Mutating a minibinder against alpha-ribazole phosphatase from Clostridia

Target sequence: MNNVILVRHGETAGNAAQRYIGTTNEPLSQEGAAALRTRVYPRADRLFVSPLLRCVQTAAILYPAQPYEVVPDLRECDFGHFEGKNYIELADDERYAAWLASDGHMPFPNGESREGFALRATDAFAASLAKCGEGESAAFVVHGGTIMAILERFARPARAFYDWHVPNGNGFVVRVLHGGTLEVEGTLW

Starting binder sequence: MSPIERLFRLYDEFMEEGKLTLEQVEEFFEIKEELEEEGDEEGLKEFREKREIIFKEMAKNIIS

Modelled complex:
Amino acid sequence: MNNVILVRHGETAGNAAQRYIGTTNEPLSQEGAAALRTRVYPRADRLFVSPLLRCVQTAAILYPAQPYEVVPDLRECDFGHFEGKNYIELADDERYAAWLASDGHMPFPNGESREGFALRATDAFAASLAKCGEGESAAFVVHGGTIMAILERFARPARAFYDWHVPNGNGFVVRVLHGGTLEVEGTLW
Amino acid sequence: MSPIERLFRLYDEFMEEGKLTLEQVEEFFEIKEELEEEGDEEGLKEFREKREIIFKEMAKNIIS
């Protein structure tokens, strides 16, 4: 397998409002969908998609009529108590302030820990790659957190989790190296 | 030190460092409670204004 692309889904209304959108299953905004249509994305032999609506819609726009596999464990982190809220709405929540001060290392209250999320997402990524034939390219239509977890674990040279952040609709072109590490060739755009 | 004095000092530390530590977060919410107990409405207005600036900046670095 030579090339893999990691795509963060298009923008939703919650993303535009800077809300924590993990398990909240909202659609792409009109603006988010329109922005995806202004760009050409690399072809892929295999297509793996998070089950969440925003990813399914993104895949349908970027790869029309192409079959894909839904991979449940590639879904975004469960942000628990913070779901659907932004920093203004969380202003009096001391647990949110503590989470911010930890640089996002504390578990989300009633949600996932970063470690648990990263393990399920990166295991799902590796398992999906293992289904690809030699020489097949793959595209993963997933979430910001999912991309950051994958690249934190597998990219070389190593970078910190939040250093892999990309805007909605952007992502990374990577090459799978011998031994399963990833060489990041650049961003999609 | 009065709660309002501690608020301004903590804010100055935030402006210099760009974030709060966990200990500073605890103090930040203790200051709020003290201002509420004192009925210091001007102090609470200052608290809310600084909270918005602090949280906006800290959240920007984590979620964007």

The structures and binding effects described here are predictions from a structural model, and none has been checked by experiment.

The binder with Arg51→His and Ala59→Gly is predicted to underperform the parent sequence by a wide margin. In the parent's third helix, Arg51 rests against the target's Ala91 and forms a salt bridge with its Asp92, while Ala59 touches its Tyr87. The mutant cannot be placed reliably on the target. Histidine is shorter than arginine and usually uncharged, and glycine tends to destabilize helices, so either mutation could be responsible.

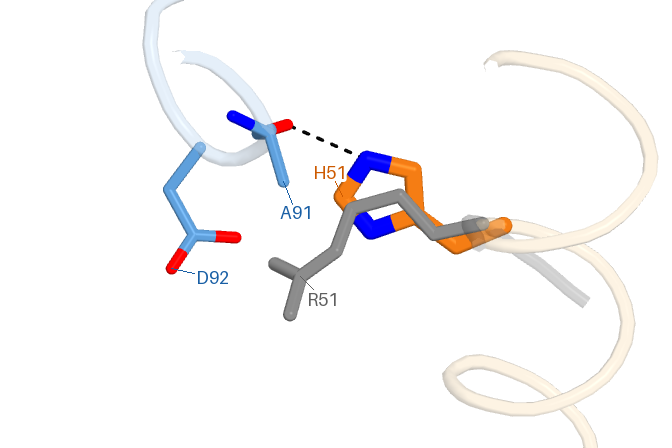
Arg51→His beside the target's Ala91 and Asp92, with the old side chain in gray, the new one in orange and target residues in blue. Here and below, any dashes link polar atoms that lie close in one sampled model; only those that persist from model to model count as bonds in the text.

Lys56→Leu: a worse binder, by prediction. Lys56, also in the third helix, lies against the target's Tyr87. Lysine's flexible chain can cover a ring while leaving its charge in water, which leucine cannot imitate. That explanation is tentative, since this mutant also has no dependable bound structure.

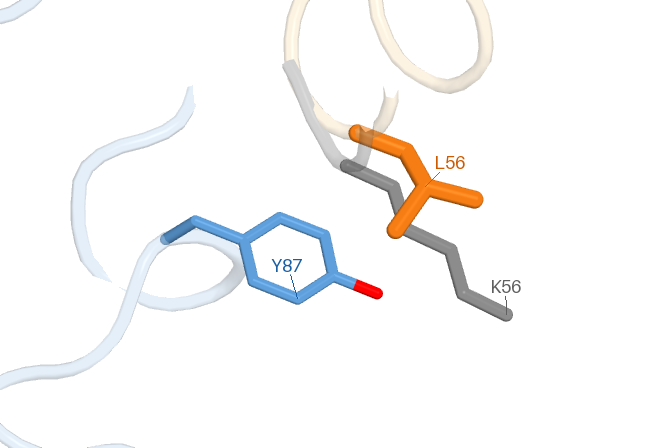
Lys56→Leu near the target's Tyr87.

Swapped into the parent sequence, the Ser64→Trp change greatly boosts predicted binding. Ser64, at the tip of the binder's C-terminal tail, only grazes the target's Arg8. Tryptophan settles among the target's Cys77, Phe79, Phe108, Arg114, Phe117, Gly145, Met148, Phe161 and Tyr162. It hydrogen-bonds to Tyr162, and its backbone does so to Arg8. A broad ring with one polar NH suits this largely aromatic pocket and probably anchors the tail. The binder's Ile62 also gains contact with the target's Leu100 and Gly104, and its Lys19 gains a hydrogen bond to the backbone of the target's Ala101. This mutant becomes the parent sequence.

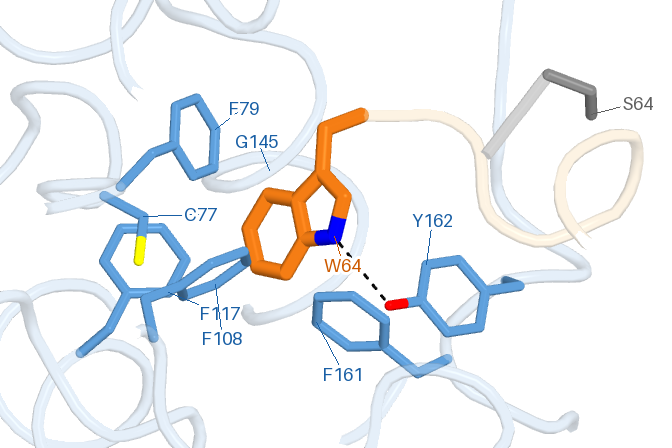
Ser64→Trp, with the old binder laid onto the new pose, among the target's Cys77, Phe79, Phe108, Phe117, Gly145, Phe161 and Tyr162.

Ile63→Phe has essentially no effect on predicted binding. Ile63, in the tail, touches the target's His165, and phenylalanine reaches both His165 and Tyr162. The neighboring Trp64 picks up the target's Tyr20 but loses Arg114 and the hydrogen bond to Arg8, while the binder's Ile62 leaves the target's Gly104. The larger ring seems to trade some contacts for others. The parent keeps Ile63.

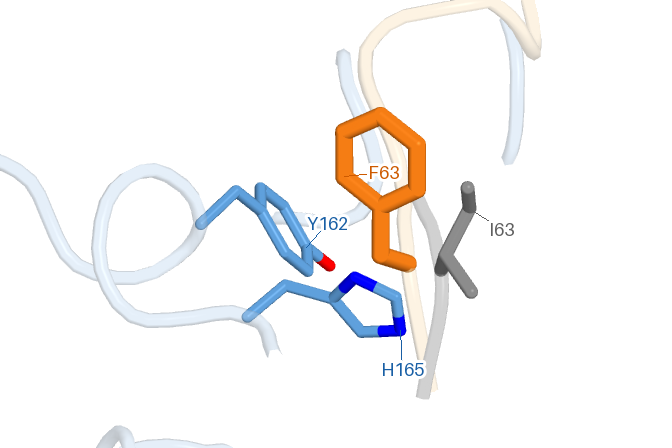
Ile63→Phe beside the target's Tyr162 and His165.

Leu22→Asn with Glu26→Asp is computed to be unfavorable for binding the target. Both lie in the binder's second helix. Leu22 covers the target's Ala98 and Ala101, a small nonpolar patch that the polar asparagine only skims. Glu26 brushes the target's Glu94, whereas aspartate makes no lasting contact, and the binder's Glu33 now sits near the like charge of Glu94. Lost hydrophobic packing is a plausible cause, though the mutations are not tested separately.

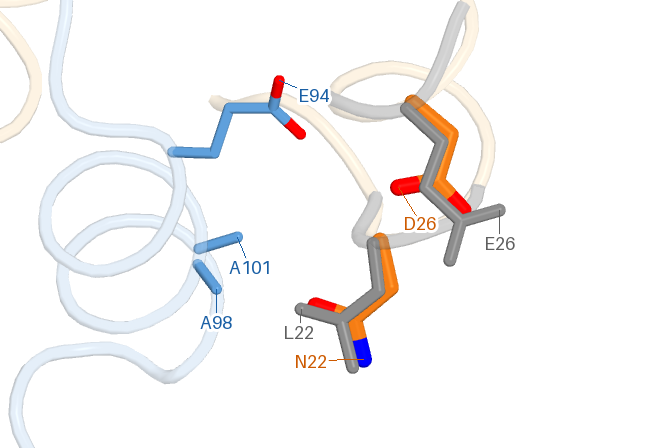
Leu22→Asn and Glu26→Asp with the target's Glu94, Ala98 and Ala101.

The binder with Trp64→Ile is expected to fall far short of the parent sequence. Of all the target residues that surround the tryptophan, isoleucine keeps only Phe79. The hydrogen bonds to the target's Arg8 and Tyr162 disappear, as does the contact between the binder's Ile62 and the target's Gly104. Being hydrophobic is apparently not enough here: isoleucine, like the original serine, is too small to fill the pocket.

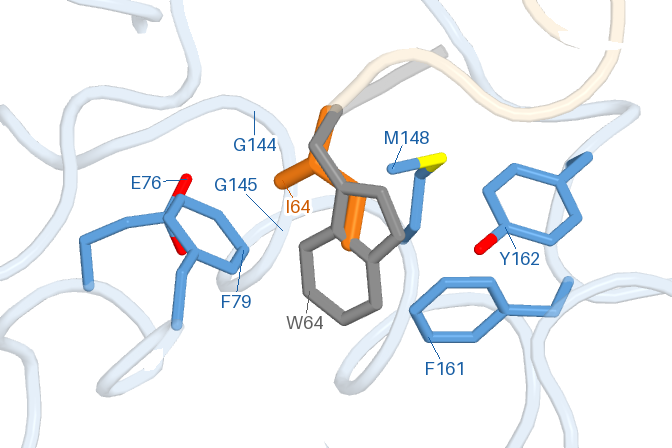
Trp64→Ile with the target's Glu76, Phe79, Gly144, Gly145, Met148, Phe161 and Tyr162.

Met58→Arg: a worse binder in the model. From the third helix, Met58 lies across the target's Leu100 and Ala101. Arginine keeps Leu100, hydrogen-bonds to its backbone and forms a salt bridge with the target's Asp103, while the binder's Arg51 gains a hydrogen bond to the backbone of the target's Ala91. However, the packing on Ala101 goes, and the binder's Lys19 loses both its hydrogen bond to Ala101 and its own salt bridge with Asp103. The new polar contacts seem not to repay those losses. Met58 stays.

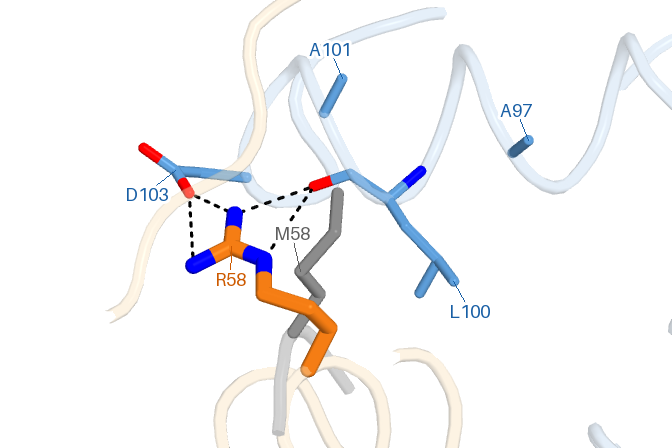
Met58→Arg with the target's Ala97, Leu100, Ala101 and Asp103.

Introduced into the parent sequence, the Met58→Ile change impairs predicted binding. Isoleucine still touches the target's Leu100 but misses Ala101, and the binder's Lys19 again loses the same hydrogen bond and salt bridge. Since a charged and a nonpolar replacement share these losses, charge alone is an unlikely explanation. Methionine's slender, flexible shape probably lets it cover the patch while leaving Lys19 in place.

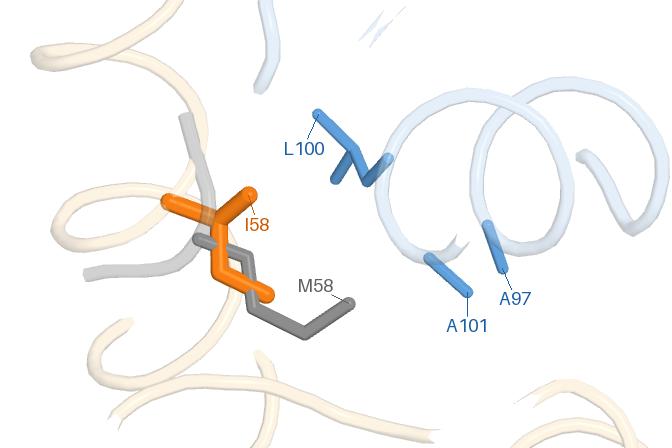
Met58→Ile with the target's Ala97, Leu100 and Ala101.

Ile62→Thr together with Ile63→Arg improves predicted binding. In the tail, Ile62 touches the target's Trp99, Leu100, Asp103, Gly104 and Tyr162, and threonine keeps these apart from Leu100. Arginine lies against the target's His165, as Ile63 does. No new contact accounts for the gain. Polar side chains may be more comfortable in a partly exposed tail, but neither mutation can be credited alone. Both are carried into the parent sequence.

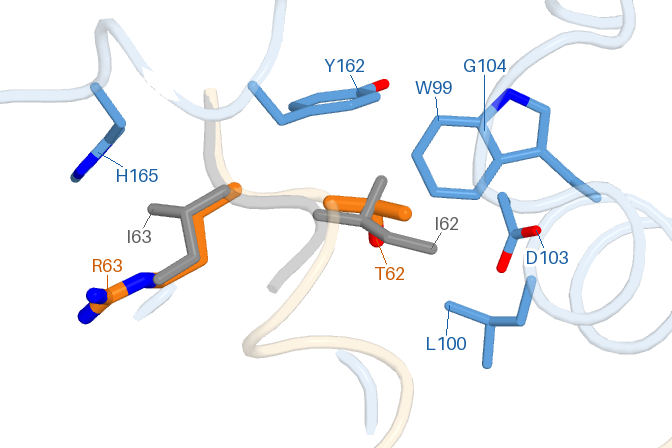
Ile62→Thr and Ile63→Arg with the target's Trp99, Leu100, Asp103, Gly104, Tyr162 and His165.

Phe29→Leu with Phe55→Leu is predicted to be strongly unfavorable for binding the target. Phe29, in the second helix, spans the target's Asp92, Glu94 and Ala97, but leucine retains only Glu94. Phe55, in the third helix, covers the target's Ala91, Tyr96, Ala97 and Leu100, whereas leucine touches just Ala91 and, newly, Tyr87. The binder's Glu33 also comes close to the like-charged Glu94. Together the smaller side chains give up much of the packing on the target's helical surface, which likely explains the drop, although each one's share is unknown.

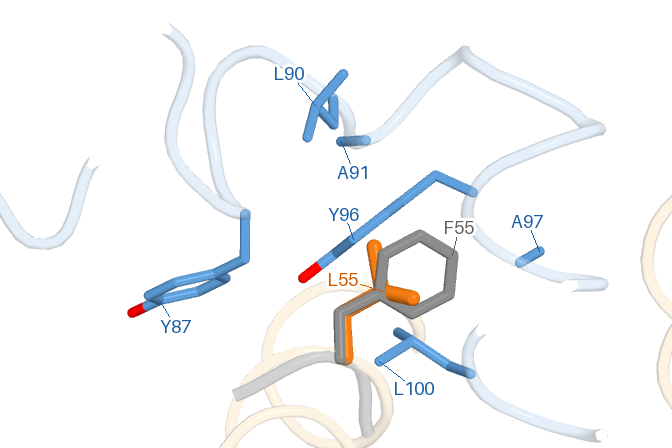
Phe55→Leu with the target's Tyr87, Leu90, Ala91, Tyr96, Ala97 and Leu100.

The binder with Lys56→Phe and Arg63→Asn underperforms the parent sequence in the model. Position 56 still touches the target's Tyr87 and position 63 its His165, while the binder's Thr62 loses the target's Gly104. These small shifts explain little. Each mutation removes a long, positively charged side chain, and the result agrees with Lys56→Leu, but either could be the cause.

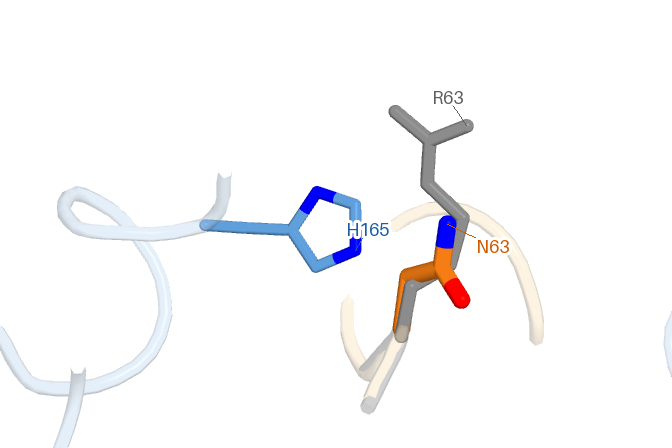
Arg63→Asn beside the target's His165.

Leu20→Gln with Thr21→Ile: a much worse binder, as computed. Both positions sit in the loop before the binder's second helix and hardly reach the target's Ala101. Glutamine remains just as marginal, isoleucine makes no persistent contact, and the binder's Arg51 gains a hydrogen bond to the backbone of the target's Ala91. The contacts do not explain so large a loss. Leu20 may support the binder's own fold, or Thr21 may cap the helix with its hydroxyl, which isoleucine lacks.

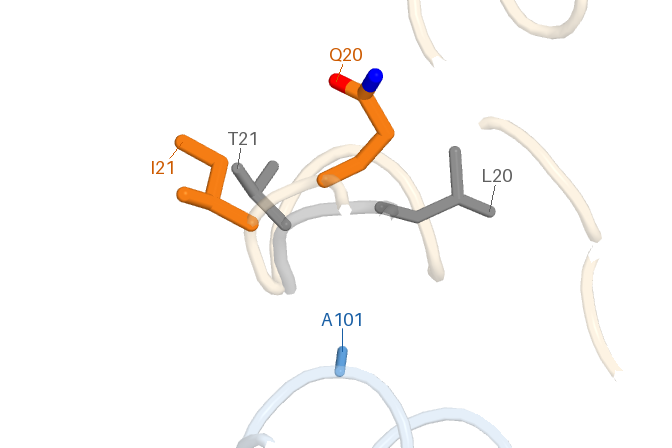
Leu20→Gln and Thr21→Ile near the target's Ala101.

Swapped into the parent sequence, the Leu20→Tyr change impairs modelled binding. Like leucine, the binder's new tyrosine only grazes the target's Ala101. The losses appear elsewhere: the binder's Leu22 and Met58 both come off Ala101, and its Thr62 comes off the target's Gly104. This suggests that leucine helps position other interface residues, in a way that a bulky ring, and perhaps glutamine too, cannot. Leu20 is retained.

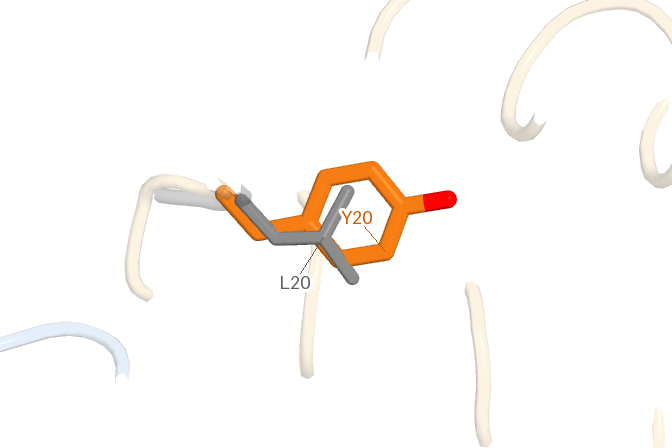
Leu20→Tyr in the binder, with no target residue close enough to be drawn.

Glu26→Asn has no appreciable effect on predicted binding. In the current parent, this second-helix position has no stable contact with the target, and asparagine adds none. The binder's Leu22 loses the target's Ala101 without evident cost. Tolerance at position 26 hints that Leu22→Asn mattered more in the earlier pair, although asparagine is not aspartate and the parent has since changed. Glu26 stays.

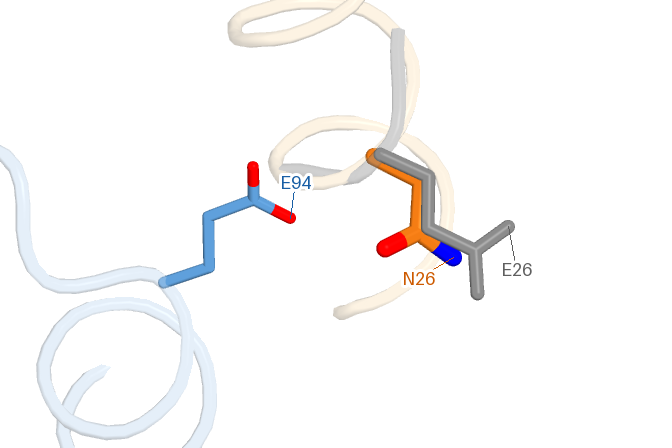
Glu26→Asn near the target's Glu94.

Phe55→Ile is computed to be favorable for binding the target. Isoleucine keeps the phenylalanine's contacts with the target's Ala91, Tyr96, Ala97 and Leu100 and adds Tyr87. The binder's Ala59 now packs against Tyr87 and its Arg51 against the target's Asp92, though its Thr62 loses the target's Gly104. The compact, branched side chain may let the third helix sit more snugly. Position 55 therefore needs no aromatic ring, and the earlier loss with two leucines could reflect leucine's different shape, the removal of Phe29, or both. Ile55 is adopted.

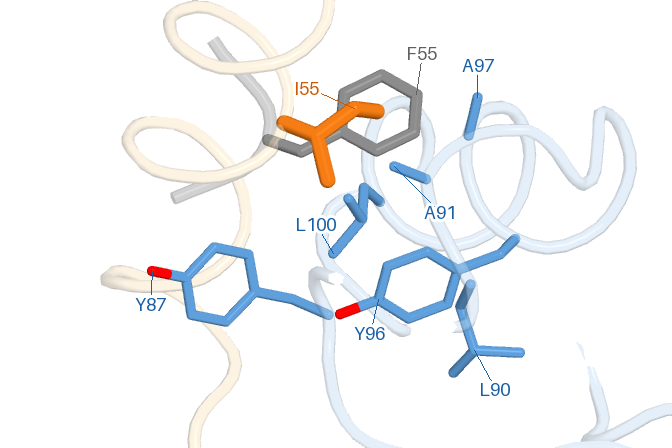
Phe55→Ile with the target's Tyr87, Leu90, Ala91, Tyr96, Ala97 and Leu100.

The best design overall combines Phe55→Ile, Ile62→Thr, Ile63→Arg and Ser64→Trp. It is predicted to bind far better than the starting sequence, with a confidently modelled interface.

Final binder sequence: MSPIERLFRLYDEFMEEGKLTLEQVEEFFEIKEELEEEGDEEGLKEFREKREIIIKEMAKNTRW

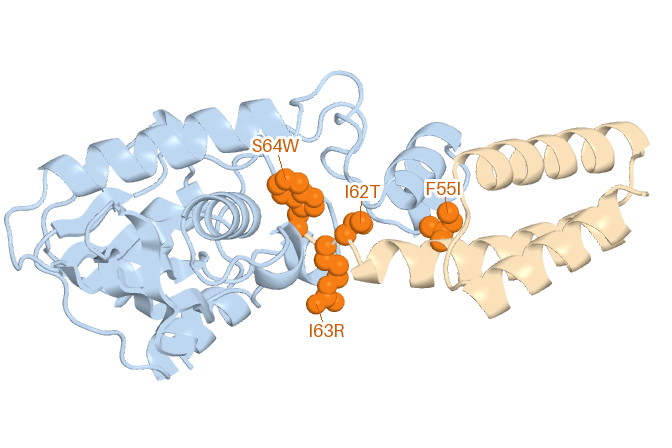
The final complex, with the target in pale blue, the binder in pale orange and the side chains that differ from the start as orange spheres.

Above all, the predictions favor a large aromatic side chain at binder position 64, where tryptophan fills the pocket around the target's Phe79, Phe117, Met148 and Phe161 and hydrogen-bonds to Tyr162. Next to it, they favor Thr62 and Arg63 as a pair. Along the target's helical surface from Ala91 to Ala101, they favor well-fitted nonpolar side chains: isoleucine at binder position 55, methionine at 58 and, on less direct evidence, Leu22 and Phe29, with Val25 alongside. Positive residues border this patch in the model, with the binder's Lys19 pairing with the target's Asp103, its Lys32 and Arg51 with Asp92, and its Lys56 lying on Tyr87.

The predictions argue against smaller side chains at binder position 64, replacements at 58 that displace Lys19, and hydrophobic substitutes for Lys56. They also discourage disturbing the binder's loop at Leu20 and Thr21, however little it touches the target.